Interviewer: The target is phosphopantetheine adenylyltransferase from Spirochaetota: MPTALYPGSFDPITMGHIDIIRRASQIFDDLVIGVIHNPNKKSLFSLEKRKEMVREFLKDDKINAKVVSFEGLLVNFVKENKIKVIIRGLRATTDFEYELTLSLMNKELYPEQETIFLMASSQYSFVSSNLMKEVFNYNGDISKYVPPKVLEEMKKLKQ

The starting design is a 94-residue minibinder: RRVRIERITRAYTDDATFINVYFDDGSSITVINDEGQLFIQLRSPSGQRRVIAAEDDDEAVERALREAERFLREHGGDDDQLEALEIVVRIVRQ

In silico complex, binder last:
């Protein structure tokens, strides 16, 4: 059974991400959640906090998946870790040309890997970390779209 | 005759900037910055293709641009494509 990687910033993790993780865990016995460390990008939460929030969800849902972080080239990370499958989510707002282009570039750089797309459930098709941050900053109710722990942490940042 | 830009497309996702430049000779440049991972795809006028990836740091980007220049010189590209590439790379790195 190949190892599958679900990479993302998870800043924060949303119910959209959780939907994909749940479905990926039903398909792949060996699932890795890769939290991207991008030192050139200002994140809402620290790398360690983002990893913590993912791990909490996995524990609560009893999902047997590994949480790691990485920086630099995805192709180097997957080669070093013998990862054959990269998972991407597709939403109603997804730029499919972008996702196709990225997947073909990664395939050229490391031909032994494949990109697999999982379609977001209709109820989460418009959910993104950036939208959730934006709605929250305008005092909107995001409780249906982020885990309770995430909402708790976001409320702490407003204090 | 100078190669001219025919079309530019641009998109943003939560984690990435994605720019394509299409030239009137059929060549194109694609640049992605995805979470600090830079991708450059070049298509020559004859349809030859090259993908180059680099971390978003000055030394790695300079090496990627030198590789891109070599590819363009070898496959019928010109200075206009290289200049466009350098501009687009600067844009996606900001």
């Amino acid at each position: 059974m190949p190892t599958a990687l679900y990479p993302g910033s998870f800043d924060p993790i949303t119910m959209g991400h959780i939907d994909i993780i749940r479905r990926a865990s039903q398909i792949f016995d060996d699932l890795v959640i890769g939290v991207i460390h991008n030192p050139n990008k200002k994140s809402l939460f620290s790398l360690e906090k983002r990893k913590e929030m993912v791990r909490e969800f996995l524990k609560d849902d009893k999902i047997n998946a590994k949480v790691v972080s990485f920086e630099g080239l995805l192709v180097n990370f997957v080669k070093e870790n013998k990862i054959k499958v990269i998972i991407r989510g597709l939403r109603a707002t997804t730029d499919f040309e972008y996702e196709l282009t990225l997947s073909l570039m990664n395939k050229e750089l490391y031909p032994e890997q494949e990109t697999i797309f999982l379609m977001a459930s209709s109820q989460y098709s418009f959910v993104s970390s950036n939208l959730m941050k934006e709605v929250f900053n305008y005092n909107g109710d995001i409780s249906k779209y982020v885990p309770p722990k995430v909402l708790e942490e976001m409320k702490k940042l407003k204090q | 005759r100078r190669v001219r830009i025919e079309r530019i497309t641009r998109a943003y996702t939560d984690d990435a900037t994605f720019i394509n430049v299409y030239f009137d000779d059929g060549s194109s440049i694609t640049v992605i910055n995805d979470e600090g991972q830079l991708f450059i795809q070049l298509r020559s006028p004859s349809g030859q293709r090259r993908v180059i990836a680099a971390e978003d740091d000055d030394e790695a980007v300079e090496r990627a641009l030198r590789e891109a220049e070599r590819f363009l010189r070898e496959h019928g590209g010109d200075d206009d494509q290289l200049e466009a590439l350098e501009i687009v790379v600067r844009i996606v790195r900001q």

Where do they meet?

Designer: The binder's strands lie against a target helix carrying Tyr98, Leu102 and Met105. Nearby are the target's Ile36, Arg88 and loops around Lys41 and Leu73. All structures and binding outcomes here are computed, and none is measured. Substitutions are always in the binder, and the residues they contact are the target's. Each candidate is compared with the template, the best design so far.

Interviewer: Take Glu35Asn + Gln37Glu + Phe39Tyr. Glu35 pairs with Lys41, Gln37 hydrogen-bonds to Leu74's backbone, and Phe39 rests on Leu102, Met105 and Leu109. Is this a step backward?

Designer: More like standing still, by prediction, so the template stays. Asn35 loses the salt bridge, Glu37 bonds to Gly72's backbone instead, and Tyr39 keeps the same neighbours. The changes may be minor or may cancel.

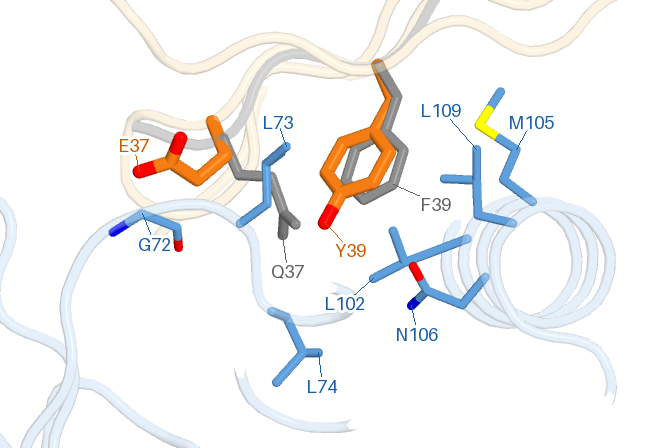
Phe39Tyr and Gln37Glu near Leu73 and Met105, with old side chains gray, new ones orange and target residues blue. Dashes in these pictures mark polar contacts in a single prediction; the text follows the consensus of the predictions, so the two can differ.

Interviewer: Ile32 lies against Tyr98 and Met105, and Gln37 against Leu73 and Leu74. Which way does Ile32Leu + Gln37Glu move binding?

Designer: Downward, in the prediction. Leu32 trades Met105 for Leu102, and Glu37 keeps the backbone bond but packs only against Leu73. Neither change is clearly to blame.

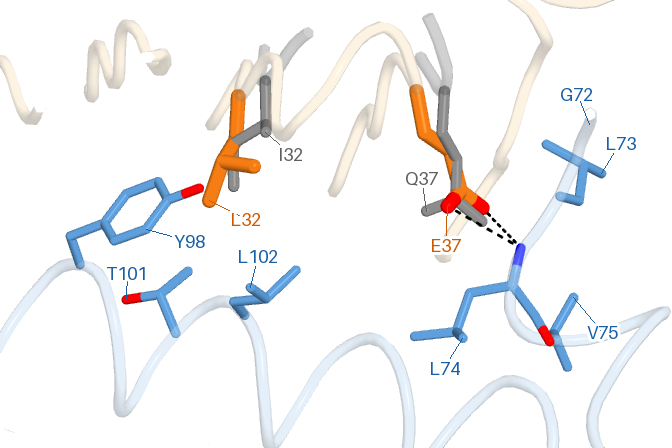
Ile32Leu and Gln37Glu beside the target's Tyr98, Leu102 and Leu74.

Interviewer: Asp34 hydrogen-bonds to Tyr98, and Gln37 to Leu74. Is Asp34Phe + Gln37Glu a weaker or stronger partner?

Designer: Stronger, the model suggests, and it becomes the template. Phe34 nestles against Ile36, Arg88 and Leu102, while Glu37 preserves glutamine's contacts. Covering that largely nonpolar patch plausibly outweighs the lost hydrogen bond, though the ring isn't tested alone.

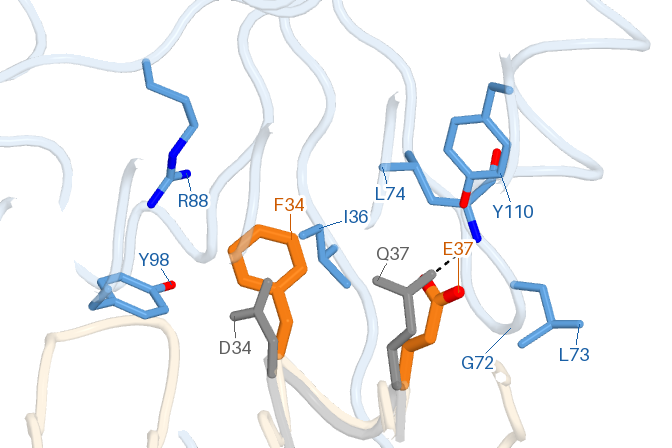
Asp34Phe and Gln37Glu with the target's Ile36, Arg88 and Leu74.

Interviewer: Assume Tyr12Ser + Glu55Asp. Tyr12 has no stable partner, and Glu55 leans on Gly72 and Leu73. Is binding predicted to drop?

Designer: Yes, sharply. The shorter Asp55 hardly reaches that loop, and the binder's Thr9 and Phe18 lose Glu97. Ser12 has no stable partner either; tyrosine may support the binder's own fold, which these contacts can't show.

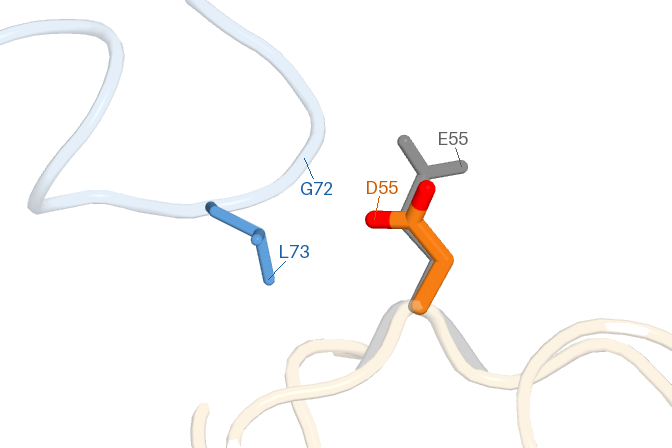
Glu55Asp beside the target's Gly72 and Leu73.

Interviewer: Glu37 bonds to Leu74's backbone, and Asp56 to Asn40. How would affinity compare with Glu37Lys + Asp56Ser?

Designer: Predicted affinity is lower. Lys37 touches Gly72 and Leu73 without the bond, and Ser56 only grazes Asn40. Loosening both loop attachments together probably costs it.

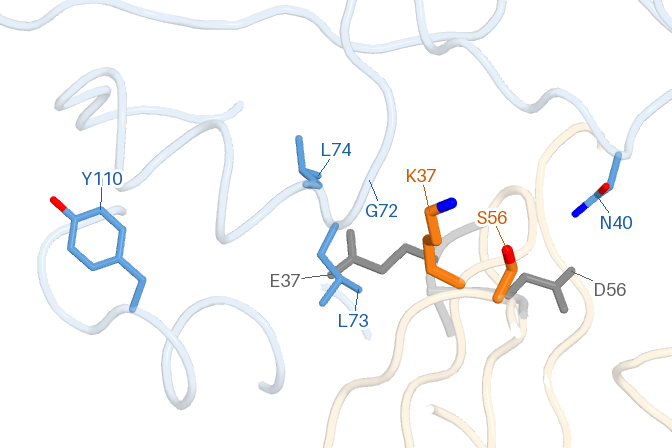
Glu37Lys and Asp56Ser near the target's Leu74 and Asn40.

Interviewer: Tyr12 lacks a partner, Phe34 covers Ile36, Arg88 and Leu102, and Ala54 brushes Leu73. Is Tyr12Arg + Phe34Glu + Ala54Asp predicted to be the better binder?

Designer: No, far worse. Glu34 gains a salt bridge to Arg88 and a bond to Tyr98, Asp54 meets Leu73, and Arg12 finds no partner. The polar links may not repay the ring's lost packing, but losing Tyr12 could matter too.

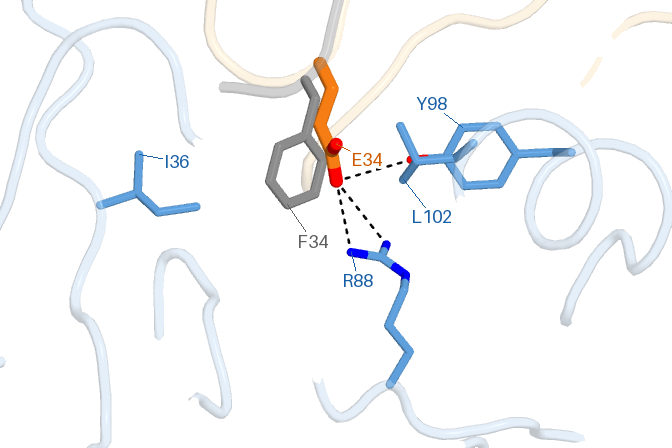
Phe34Glu among the target's Ile36, Arg88, Tyr98 and Leu102.

Interviewer: Arg10 skims Asp95, Glu35 pairs with Lys41, and Glu37 bonds to Leu74. Would Arg10Gln + Glu35Asp + Glu37Lys set the binder back?

Designer: Yes, predicted binding worsens greatly. Gln10 still skims Asp95 and Asp35 keeps the salt bridge, but Lys37 again lacks the backbone bond. The binder's Asp15 and Phe34 also lose Arg88, so the cause may be spread out.

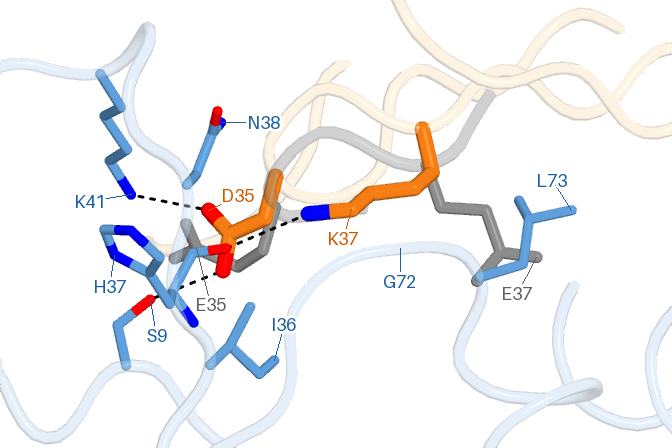
Glu35Asp and Glu37Lys near the target's Asn38, Lys41 and Leu73.

Interviewer: Asp14 bonds to Ser129 and Asn130, Glu37 to Leu74, and Asp56 to Asn40. What direction does Asp14Ser + Glu37Asn + Asp56Thr take?

Designer: Steeply downward, as modelled. Ser14 retains only a backbone bond to Lys41, while Asn37 and Thr56 still bond to their loops. That points toward Asp14's lost network, without isolating it.

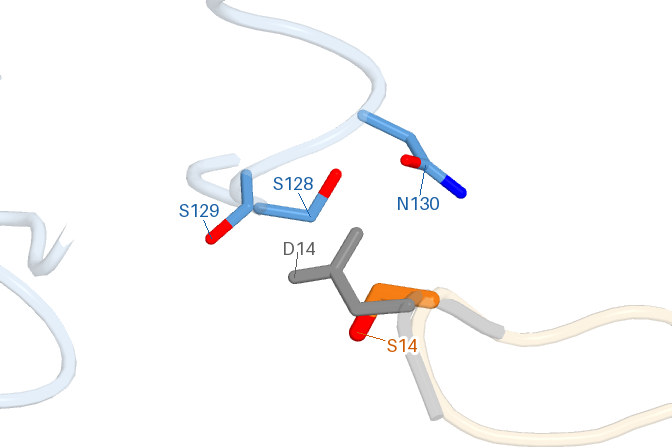
Asp14Ser beside the target's Ser128, Ser129 and Asn130.

Interviewer: Ala16 touches Tyr98, Ile32 sits on Tyr98, Leu102 and Met105, and Ile52 has no regular contact. Weaker or stronger with Ala16Gly + Ile32Leu + Ile52Tyr?

Designer: Stronger in the prediction, giving a new template. Leu32 adds Thr101, Gly16 withdraws from Tyr98 as the binder's Asp15 moves against it, and Tyr52 makes no lasting contact. The fit along the helix may improve, but Leu32 featured in an earlier loss, so context seems to matter.

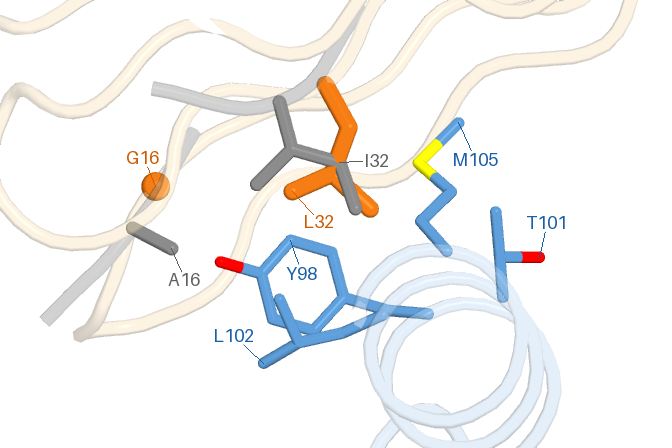
Ile32Leu and Ala16Gly with the target's Tyr98, Thr101, Leu102 and Met105.

Interviewer: Ala11 touches Asp95, Glu35 holds Ile36, Asn38 and Lys41, and Glu55 meets Gly72. Suppose Ala11Leu + Glu35Gly + Glu55Asp. Does predicted binding fall?

Designer: It does. Leu11 leaves Asp95, Gly35 gives up the salt bridge and most packing, and Asp55 stays on Gly72. Since Asn35 lacked that bridge in a level candidate, lost packing is the likelier cost.

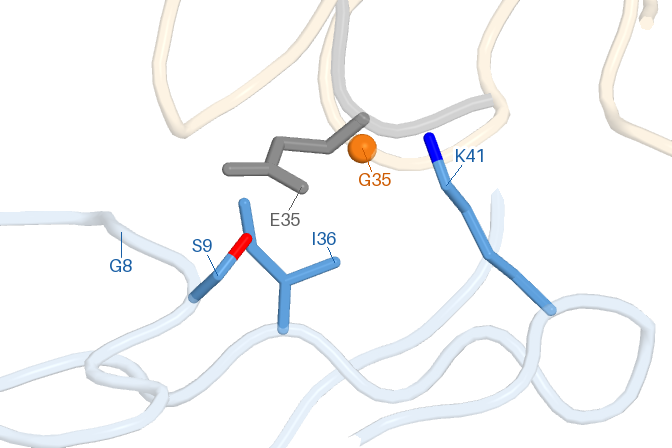
Glu35Gly near the target's Ile36 and Lys41.

Interviewer: Phe18 lies on Glu97 and Tyr98, Phe39 spans Leu102, Met105, Asn106 and Leu109, and Gln41 meets Met105. Imagine Phe18Leu + Phe39Leu + Gln41Met. How does affinity compare?

Designer: Computed affinity is higher, and this becomes the template. Leu18 adds Thr101, while Leu39 and Met41 both rest on Met105. Position 39 touches less, so flexible nonpolar chains may simply fit this helix better. The credit can't be divided.

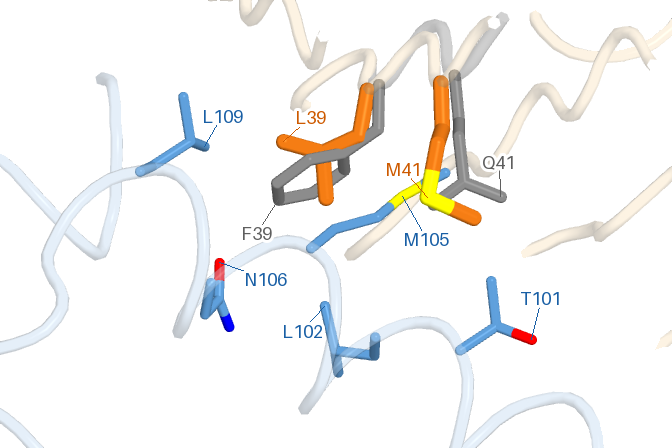
Phe39Leu and Gln41Met around the target's Met105.

Interviewer: Leu18 and Leu32 share Tyr98 and Thr101, with Leu32 also reaching Leu102 and Met105. Is Leu18Lys + Leu32Arg predicted to bind better?

Designer: No, much worse. No reliable bound arrangement emerges, so new contacts can't be assigned. Burying charges against a largely nonpolar face is probably too costly.

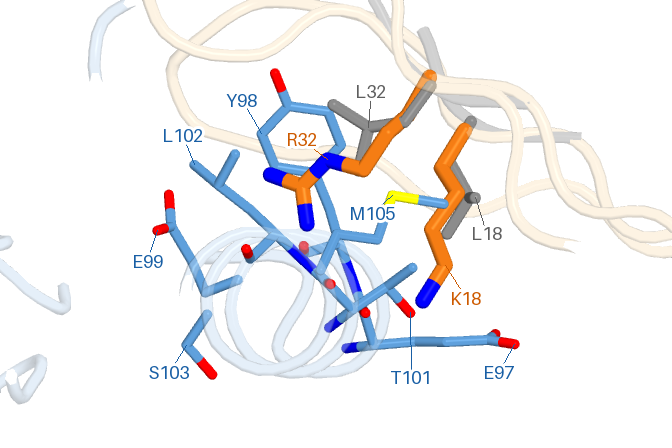
Leu18Lys and Leu32Arg, laid onto the template's pose, near the target's Glu97, Tyr98 and Leu102.

Interviewer: Phe34 contacts Ile36, Leu74, Arg88 and Leu102, and Glu37 bonds to Leu74. Would Phe34Tyr + Glu37Pro be a step backward?

Designer: The prediction is about level, and the template stays. Tyr34 preserves the ring's packing and adds a hydrogen bond to Arg88. Pro37 rests on Gly72 and Leu73 without the Leu74 bond, so that bond seems dispensable here, or compensated.

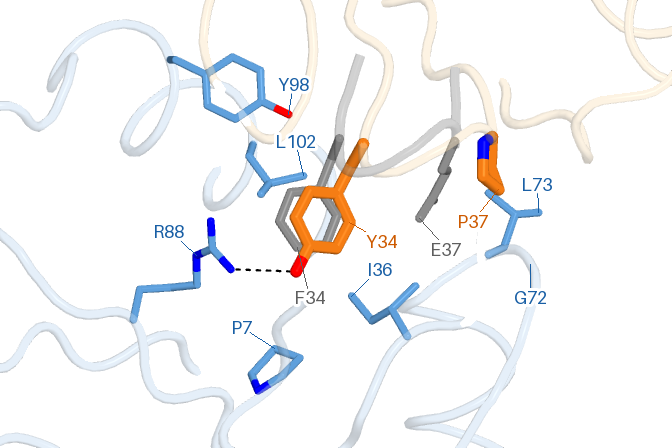
Phe34Tyr and Glu37Pro near the target's Arg88 and Leu73.

Interviewer: Gly16 scarcely meets Tyr98, and Met41 lies on Met105. Which way does Gly16Ala + Met41Leu go?

Designer: Predicted binding deteriorates. Ala16 regains Tyr98 and Leu41 keeps Met105, but the binder's Asp15 loses Tyr98 and Arg88. The added methyl may displace that loop, or branched leucine may fit less well than methionine.

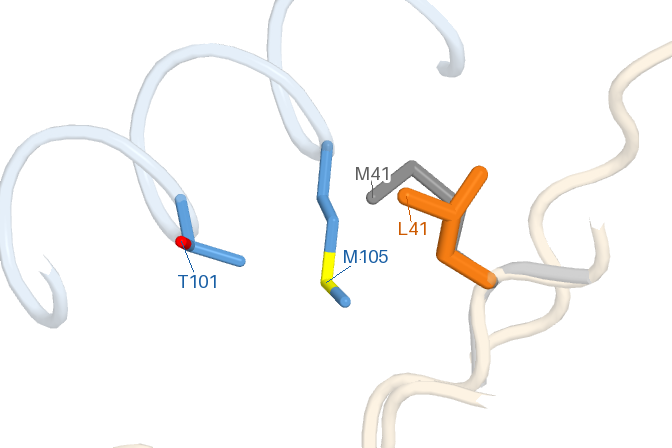
Met41Leu beside the target's Thr101 and Met105.

Interviewer: Leu32 lies along the helix from Tyr98 to Met105, and Phe34 covers the Ile36 patch. Is Leu32Ile + Phe34Asp weaker or stronger?

Designer: Weaker, the model indicates. Ile32 keeps the same partners, whereas Asp34 bonds to Tyr98 and abandons Ile36, Leu74 and Arg88. That again suggests the patch prefers a ring.

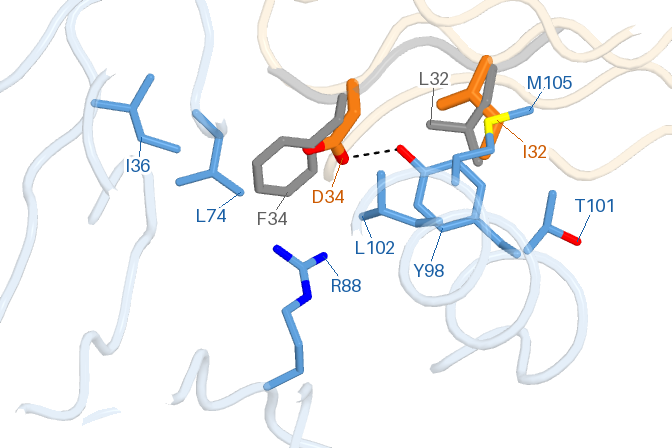
Leu32Ile and Phe34Asp with the target's Ile36, Arg88 and Tyr98.

Interviewer: Leu32 and Phe34 hold those same contacts, and the binder's Gly36 grazes Asn38. Assume Leu32His + Phe34Glu + Gly36Ala. Is a drop predicted?

Designer: Yes, a large one. His32 and Glu34 bond to Tyr98, Glu34 pairs with Arg88, and Ala36 touches Asn38. Yet position 32 loses Thr101 and the ring's packing disappears. Polar bonds again seem a poor exchange for nonpolar coverage.

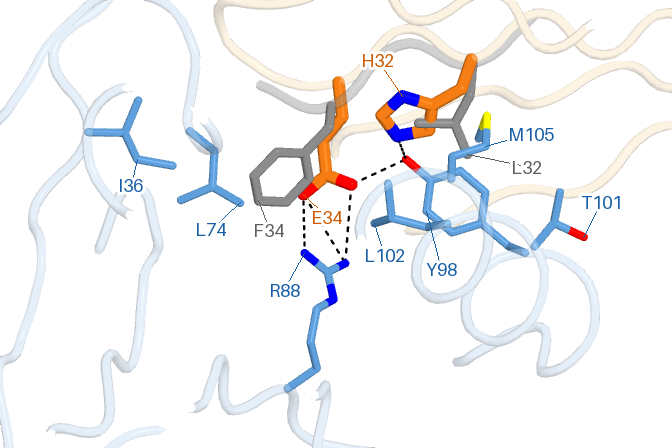
Leu32His and Phe34Glu near the target's Arg88, Tyr98 and Leu102.

Interviewer: Which design comes out best?

Designer: The template carrying Ala16Gly + Phe18Leu + Ile32Leu + Asp34Phe + Gln37Glu + Phe39Leu + Gln41Met + Ile52Tyr. It is predicted to bind far better than the start, with a confidently modelled interface.

Its sequence is: RRVRIERITRAYTDDGTLINVYFDDGSSITVLNFEGELLIMLRSPSGQRRVYAAEDDDEAVERALREAERFLREHGGDDDQLEALEIVVRIVRQ

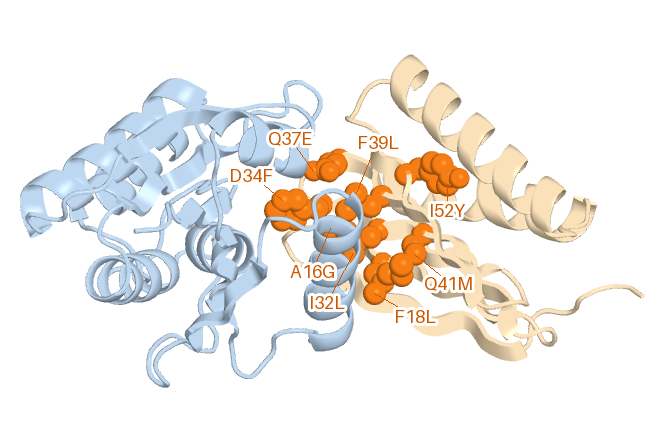
The whole final complex, target pale blue and binder pale orange, with side chains that differ from the start as orange spheres.

Interviewer: What does this target want from a binder?

Designer: The predictions favor a nonpolar centre: leucines at binder positions 18, 32 and 39 and methionine at 41, along the target's helix from Tyr98 to Met105. Position 34 suits an aromatic ring, phenylalanine or tyrosine, against the target's Ile36, Leu74, Arg88 and Leu102.

At the rim, they favor the binder's Asp14 by Asn130, Glu35 by Lys41, Glu37 by Leu74, Glu55 by Leu73 and Asp56 by Asn40, with glycine at 16 and Tyr12 retained. They disfavor charged or polar residues at 18 and 32, acids at 34 even with a salt bridge, and lysine at 37. Because the substitutions come in groups, each preference remains an inference.